Client: What are the two sequences?

Consultant: The target is a glycosyltransferase family 2 protein from Gammaproteobacteria, possibly a single domain of it: MNNNPLVSVVIPCYNHAQFVQESIQSVIDQDYENIELIIIDDGSKDNSVEVIQEMIPACEERFKRFEFRHRPNKGLCATLNEGIGLAAGDIIGFCSSDDILHKKN

The starting design is a 67-residue minibinder: QEQYLNLQVRDKDTGEIHKVRIPLKDKSSSFKEIMNKFKEVLDKYNIPYEGSGPLFVPKEYLSAIKQ

Predicted complex (target, then binder):
Amino acid sequence: MNNNPLVSVVIPCYNHAQFVQESIQSVIDQDYENIELIIIDDGSKDNSVEVIQEMIPACEERFKRFEFRHRPNKGLCATLNEGIGLAAGDIIGFCSSDDILHKKN
Amino acid sequence: QEQYLNLQVRDKDTGEIHKVRIPLKDKSSSFKEIMNKFKEVLDKYNIPYEGSGPLFVPKEYLSAIKQ
Repeated sequence: MNNNPLVSVVIPCYNHAQFVQESIQSVIDQDYENIELIIIDDGSKDNSVEVIQEMIPACEERFKRFEFRHRPNKGLCATLNEGIGLAAGDIIGFCSSDDILHKKN
Repeated sequence: QEQYLNLQVRDKDTGEIHKVRIPLKDKSSSFKEIMNKFKEVLDKYNIPYEGSGPLFVPKEYLSAIKQ
């Protein structure tokens, strides 16, 4: 049994500039250390990409691996499929860009 | 026209790989709607998961879907 599994957190983002930093910060703040974070912006029309980019230094410091992609809109399903393909962790978590992770997981 | 969540899942009890396509009615289906349908598939194949938003799934039951 793996004592320290890698957890891949996938955050799809579309037009959530006002929420996405809090979502990212909630992953940064997790007590569990062995996390990779994958953020895929699905072609947002608001400032989502810019506000995600502001978080990049903190994410690169915090996570074992951090990936941020943005590209023209393909839909939430395509974005989730892309995230599943990118995830290298033993456990895959799916978190909305307007939601927060609570406490220690 | 239709949007699909394309999954390759491993049945926990049998070990068999199943390719599942979850159709959504339109492009604007919410994250919750998609997670609910994903959980229905996970339940069908006896895959353990935690949460409902966010949702955590052991990767050993999710195979790469690119072929």

Client: Where does the binder sit?

Consultant: Every structure and outcome here is computed, not measured. The binder covers a largely hydrophobic patch of target helix and strand. Its Leu55, Val57 and Lys59 form backbone hydrogen bonds with target Phe94, Ile92 and Asp90, while Phe56 lies against target Val7, Ile91 and Gly93. The binder's first helix brings Phe31, Ile34, Met35 and Phe38 to the surface around target Leu76 and Phe94. Each round mutates the working design, the best binder so far, and is compared with it.

Client: What does Gln3His + Pro54Ala do, in the binder's loops?

Consultant: It is expected to make little difference. Gln3 grazes target Lys74 and Cys77, and histidine grazes only Cys77. The smaller Ala54 keeps proline's contact with target Cys95 but loses Leu101, which appears dispensable for this position.

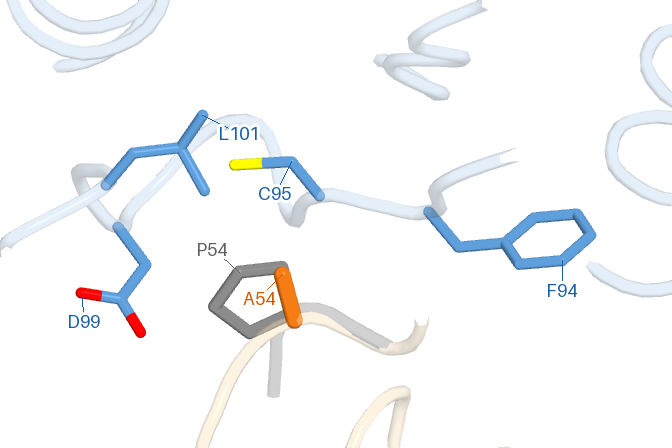
Pro54Ala near target Phe94, Cys95, Asp99 and Leu101, with the old side chain gray, the new one orange and target residues blue. Dashes in these pictures mark polar contacts in a single prediction; the description keeps to bonds found in a majority of the models.

Client: And Asn6Ser, in the first strand?

Consultant: No real change is expected. Both residues make a backbone hydrogen bond to target Asn81, which probably explains why the side chain can be shortened.

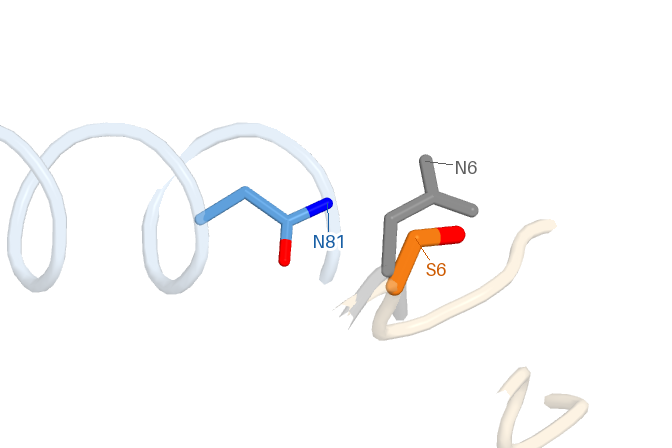
Asn6Ser beside target Asn81.

Client: What about Met35Phe + Gly53Lys, in the first helix and a loop?

Consultant: This pair is expected to hurt. Phe35 meets target Phe94 as methionine does, and Lys53 rests against target Asp99, which glycine only skims. The contacts don't explain the loss, though a rigid ring or the removal of a flexible glycine could strain the fit.

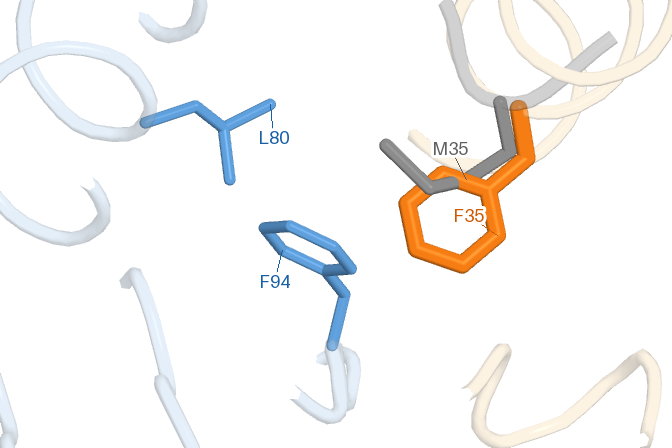
Met35Phe with target Leu80 and Phe94.

Client: How does Val57Ala + Leu62Asn fare, in the third and fourth strands?

Consultant: It is expected to hurt badly, and the binder can no longer be placed reliably. In the working design, Val57 bonds to the backbone of target Ile92 and Leu62 brushes that residue. Both mutations remove hydrophobic bulk, which may undermine the strand pairing, but neither can be blamed alone.

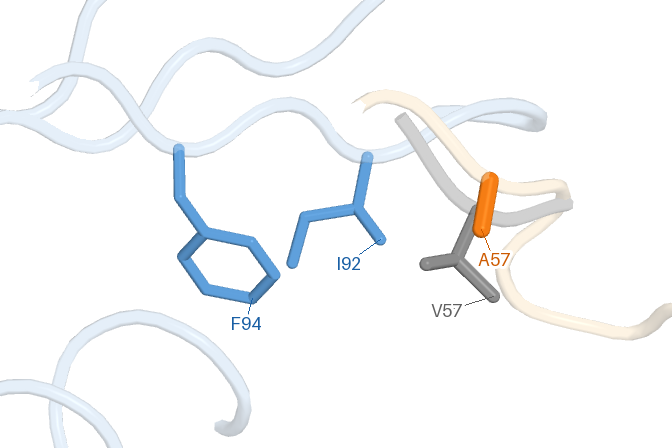
Val57Ala with target Ile92 and Phe94.

Client: Phe38Glu + Leu55Ile, in the first helix and the loop before the third strand?

Consultant: These are expected to hurt severely, leaving the binding arrangement uncertain. Phe38 normally lies against target Phe94, and Leu55 bonds to its backbone. A charge beside that ring could be costly, as could a side chain that branches next to the bonded backbone.

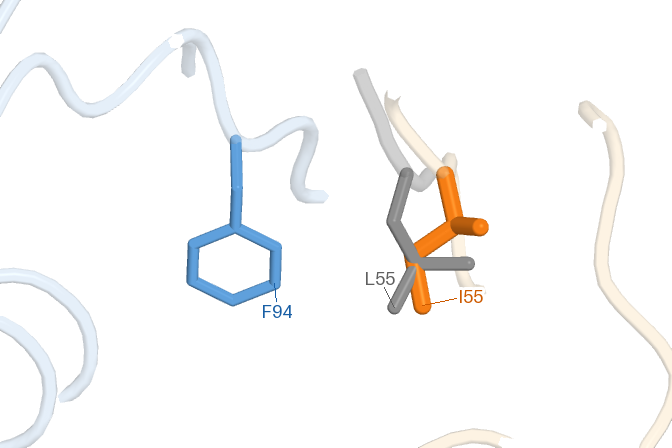
Leu55Ile beside target Phe94.

Client: What happens with Leu5Ile + Ser30Met, in the first strand and a loop?

Consultant: Predicted binding stays about level. Ile5 sits more firmly against target Cys77 and Leu80 than leucine does, while Met30 loses serine's faint touch on target Leu76. The closer fit brings no net gain.

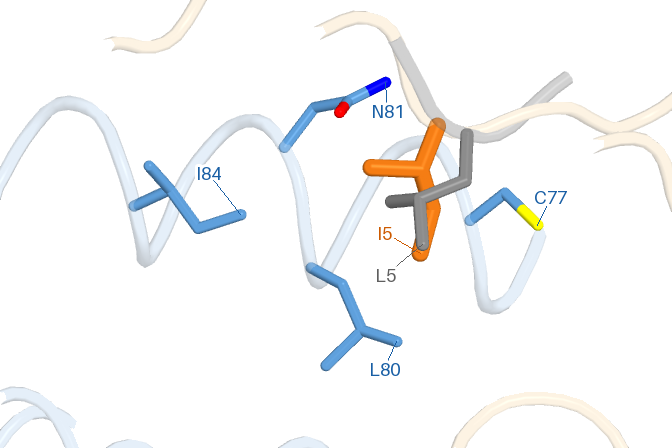
Leu5Ile among target Cys77, Leu80, Asn81 and Ile84.

Client: And Ile65Val, near the binder's C-terminus?

Consultant: It is expected to be neutral. Neither side chain stays in contact with the target, so losing a carbon probably matters little.

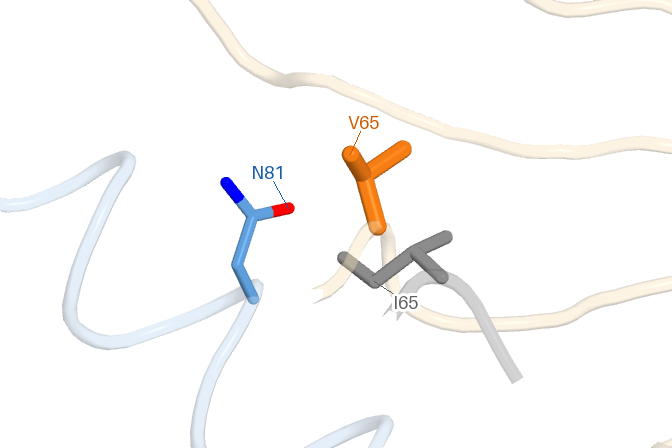
Ile65Val with target Asn81.

Client: What about Leu24Glu + Phe56Trp, in a loop and the third strand?

Consultant: This pair is expected to help, and it enters the working design. Glu24 keeps leucine's contact with target Cys77 and adds a hydrogen bond to its backbone. Trp56 retains target Val7, Ile91 and Gly93 and also reaches Val9, Cys95, Leu101 and Asn105. The larger ring plausibly fills this mostly hydrophobic surface better, though the credit can't be divided between the mutations.

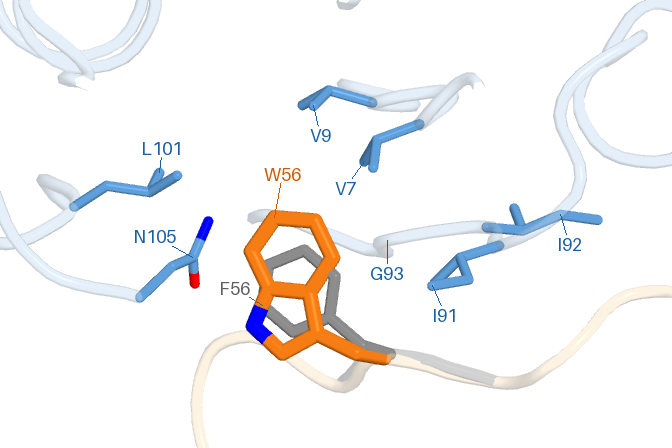
Phe56Trp among target Val7, Val9, Ile91, Ile92, Gly93, Leu101 and Asn105.

Client: How does Tyr4Trp + Phe31Lys do, near the N-terminus and in the first helix?

Consultant: The combination is expected to hurt. Trp4 keeps the backbone hydrogen bond to target Asn81. Lys31 gains a hydrogen bond to target Ser96 and a salt bridge with Asp98, but gives up phenylalanine's contacts with Pro12, Phe94 and Cys95. Binder Met35 also leaves Phe94. The polar gains seem a poor trade for that hydrophobic cover.

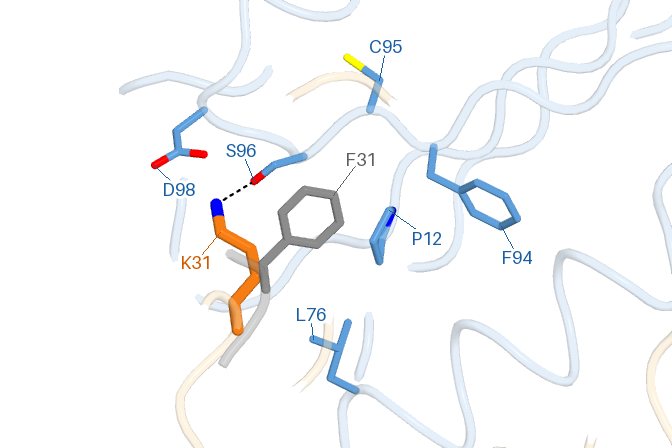
Phe31Lys with target Pro12, Leu76, Phe94, Cys95, Ser96 and Asp98.

Client: Gly51Ser, in a loop?

Consultant: Little effect is expected, and the mutation isn't kept. Neither residue holds a contact with the target, and only small shifts appear elsewhere.

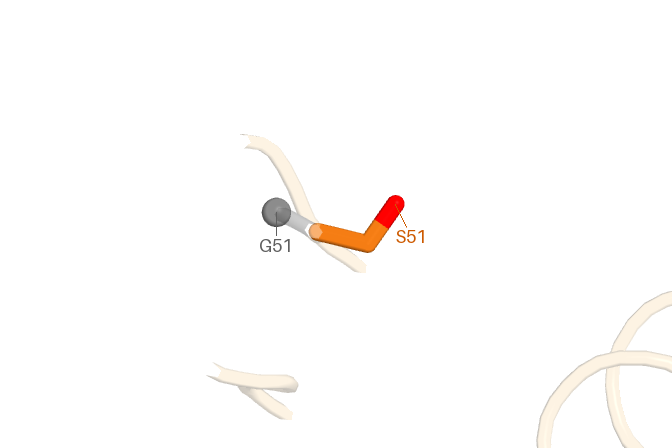
Gly51Ser, with no target residue close enough to draw.

Client: What of Phe31Met + Phe38Val, both in the first helix?

Consultant: Together they are expected neither to help nor to hurt. Met31 preserves all of phenylalanine's partners and adds target Leu80, so a flexible hydrophobic chain can apparently stand in for the ring. Val38 loses target Phe94, which binder Leu55 now leans against.

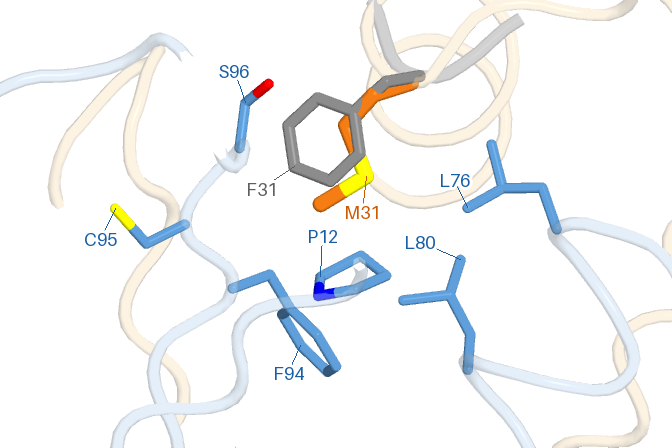
Phe31Met among target Pro12, Leu76, Leu80, Phe94, Cys95 and Ser96.

Client: And Phe31Ile + Ala64Trp, in the first helix and fourth strand?

Consultant: That round is expected to hurt. The shorter Ile31 loses target Phe94 and Cys95, while Trp64 extends alanine's contact with target Ile84 to Asn81 and Gly85. Lys31 misses Phe94 and Cys95 too, suggesting that reaching them matters, although the bulky tryptophan could share the blame.

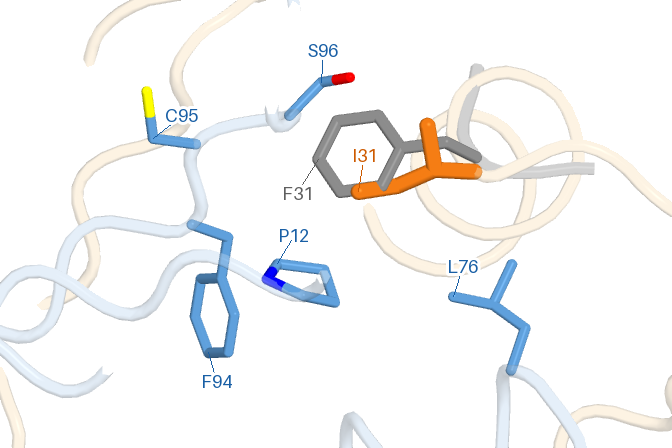
Phe31Ile with target Pro12, Leu76, Phe94, Cys95 and Ser96.

Client: What does Lys37Ala do, in the same helix?

Consultant: Predicted binding hardly moves, so the working design keeps its lysine. Neither residue has a lasting target contact, and both suit a helix.

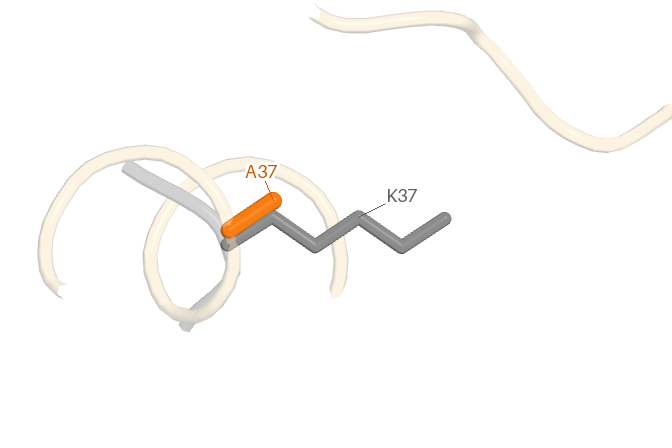
Lys37Ala, with no target residue near enough to show.

Client: Asn6Ile + Val57Ser, in the first and third strands?

Consultant: They are expected to hurt greatly. The backbone bonds to target Asn81 and Ile92 both survive, but Ser57 loses the contact valine now makes with target Phe94. Together with the Val57Ala round, this suggests that position 57 needs hydrophobic bulk, though neither round isolates it.

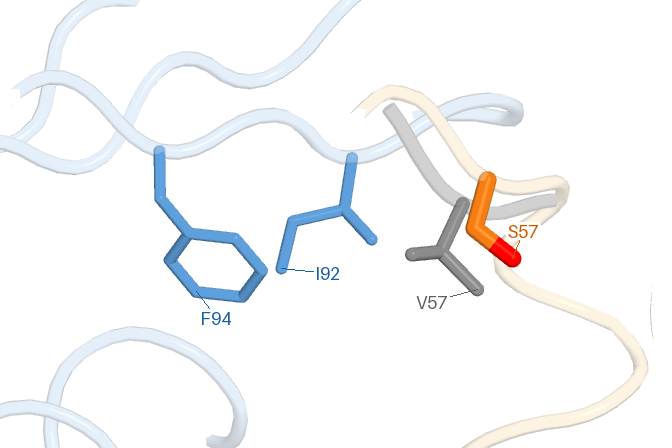
Val57Ser with target Ile92 and Phe94.

Client: How about Leu55Thr + Pro58Ile, on either side of Trp56 and Val57?

Consultant: This is expected to hurt heavily. Thr55 still bonds to the backbone of target Phe94, and Ile58 skims target Asp90 and Ile91 as proline does. Binder Pro54 loses target Cys95, but that hardly explains so large a drop. Threonine, like isoleucine, branches close to the backbone, which may fit poorly at 55, or the proline may be needed to shape the strand.

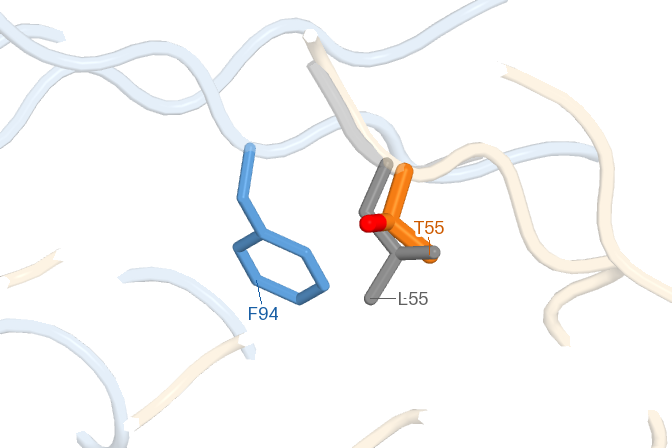
Leu55Thr beside target Phe94.

Client: And Leu62Ile, in the fourth strand?

Consultant: It is expected to help and joins the working design. Leu62 rests against target Phe94, whereas isoleucine only grazes Phe94 and Ile92, and binder Lys59 gains a contact with target Ala87. Direct contacts offer little explanation. Isoleucine's preference for strands may steady this part of the binder.

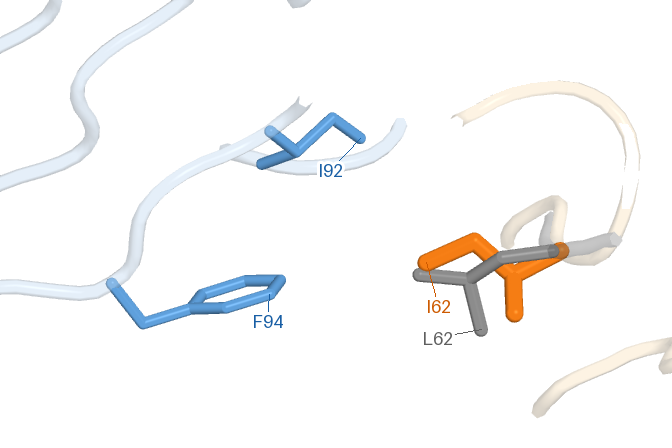
Leu62Ile with target Ile92 and Phe94.

Client: What about Ser29Arg + Ile34Val, just before and within the first helix?

Consultant: No appreciable change is expected. Arg29 brushes target Leu76, where serine makes no steady contact. Val34 keeps isoleucine's contacts with target Leu76 and Cys77, so a smaller hydrophobic side chain seems sufficient.

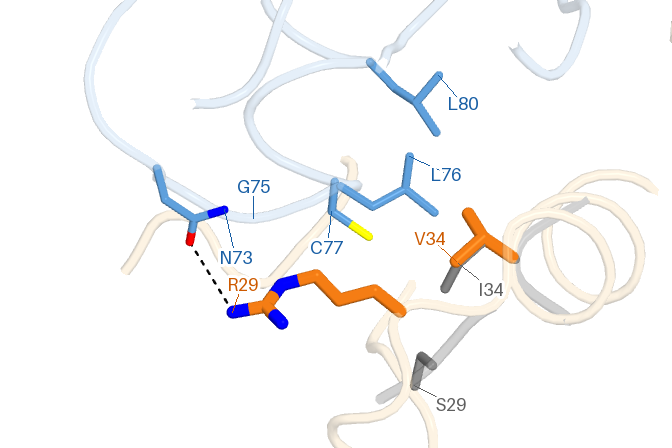
Ile34Val and Ser29Arg with target Asn73, Gly75, Leu76, Cys77 and Leu80.

Client: And Lys37Ala + Gly51Ser together?

Consultant: The pair is expected to help and is carried forward, although each alone is neutral in the design that lacks Ile62. Neither position engages the target before or after. Elsewhere, binder Leu7 gains target Ile84 and Leu55 settles against Phe94, while Tyr4 loses its bond to Asn81 and Pro54 loses Cys95. Any benefit is presumably indirect, and its cause is unclear.

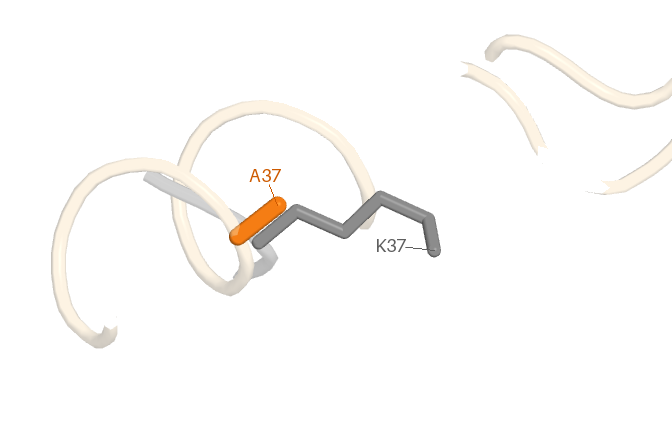
Lys37Ala, with no target residue within drawing range.

Client: Which design comes out best?

Consultant: The one carrying Leu24Glu + Lys37Ala + Gly51Ser + Phe56Trp + Leu62Ile. It is predicted to bind far better than the starting design, with a confidently modelled interface: QEQYLNLQVRDKDTGEIHKVRIPEKDKSSSFKEIMNAFKEVLDKYNIPYESSGPLWVPKEYISAIKQ

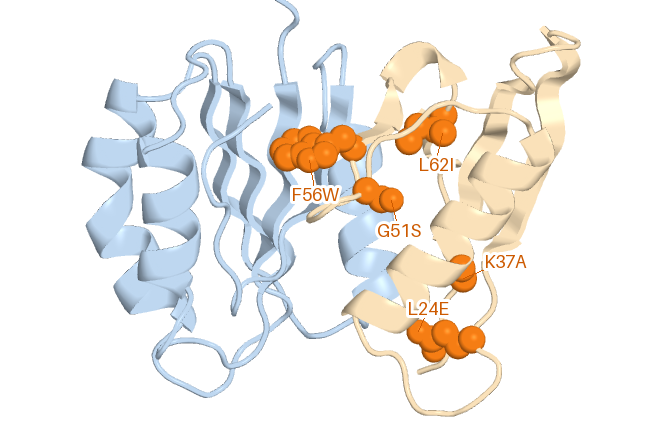
The final complex, with the target pale blue, the binder pale orange and side chains that differ from the start as orange spheres.

Client: So what does this target want from a binder?

Consultant: The predictions favor backbone pairing from binder positions 55, 57 and 59 to target Phe94, Ile92 and Asp90, surrounded by hydrophobic side chains. That means leucine at 55, valine at 57, isoleucine at 62, and tryptophan at 56 reaching toward target Val9 and Leu101. Position 31 appears to need a hydrophobic side chain long enough to reach target Phe94 and Cys95, such as phenylalanine or methionine, with isoleucine or valine at 34 covering Leu76 and Cys77.

The predictions disfavor small or polar residues at 57, early branching at 55, and charges at 31 or 38, though each of these warnings rests on paired mutations. Extra contacts, even a salt bridge, are not enough by themselves to improve predicted binding.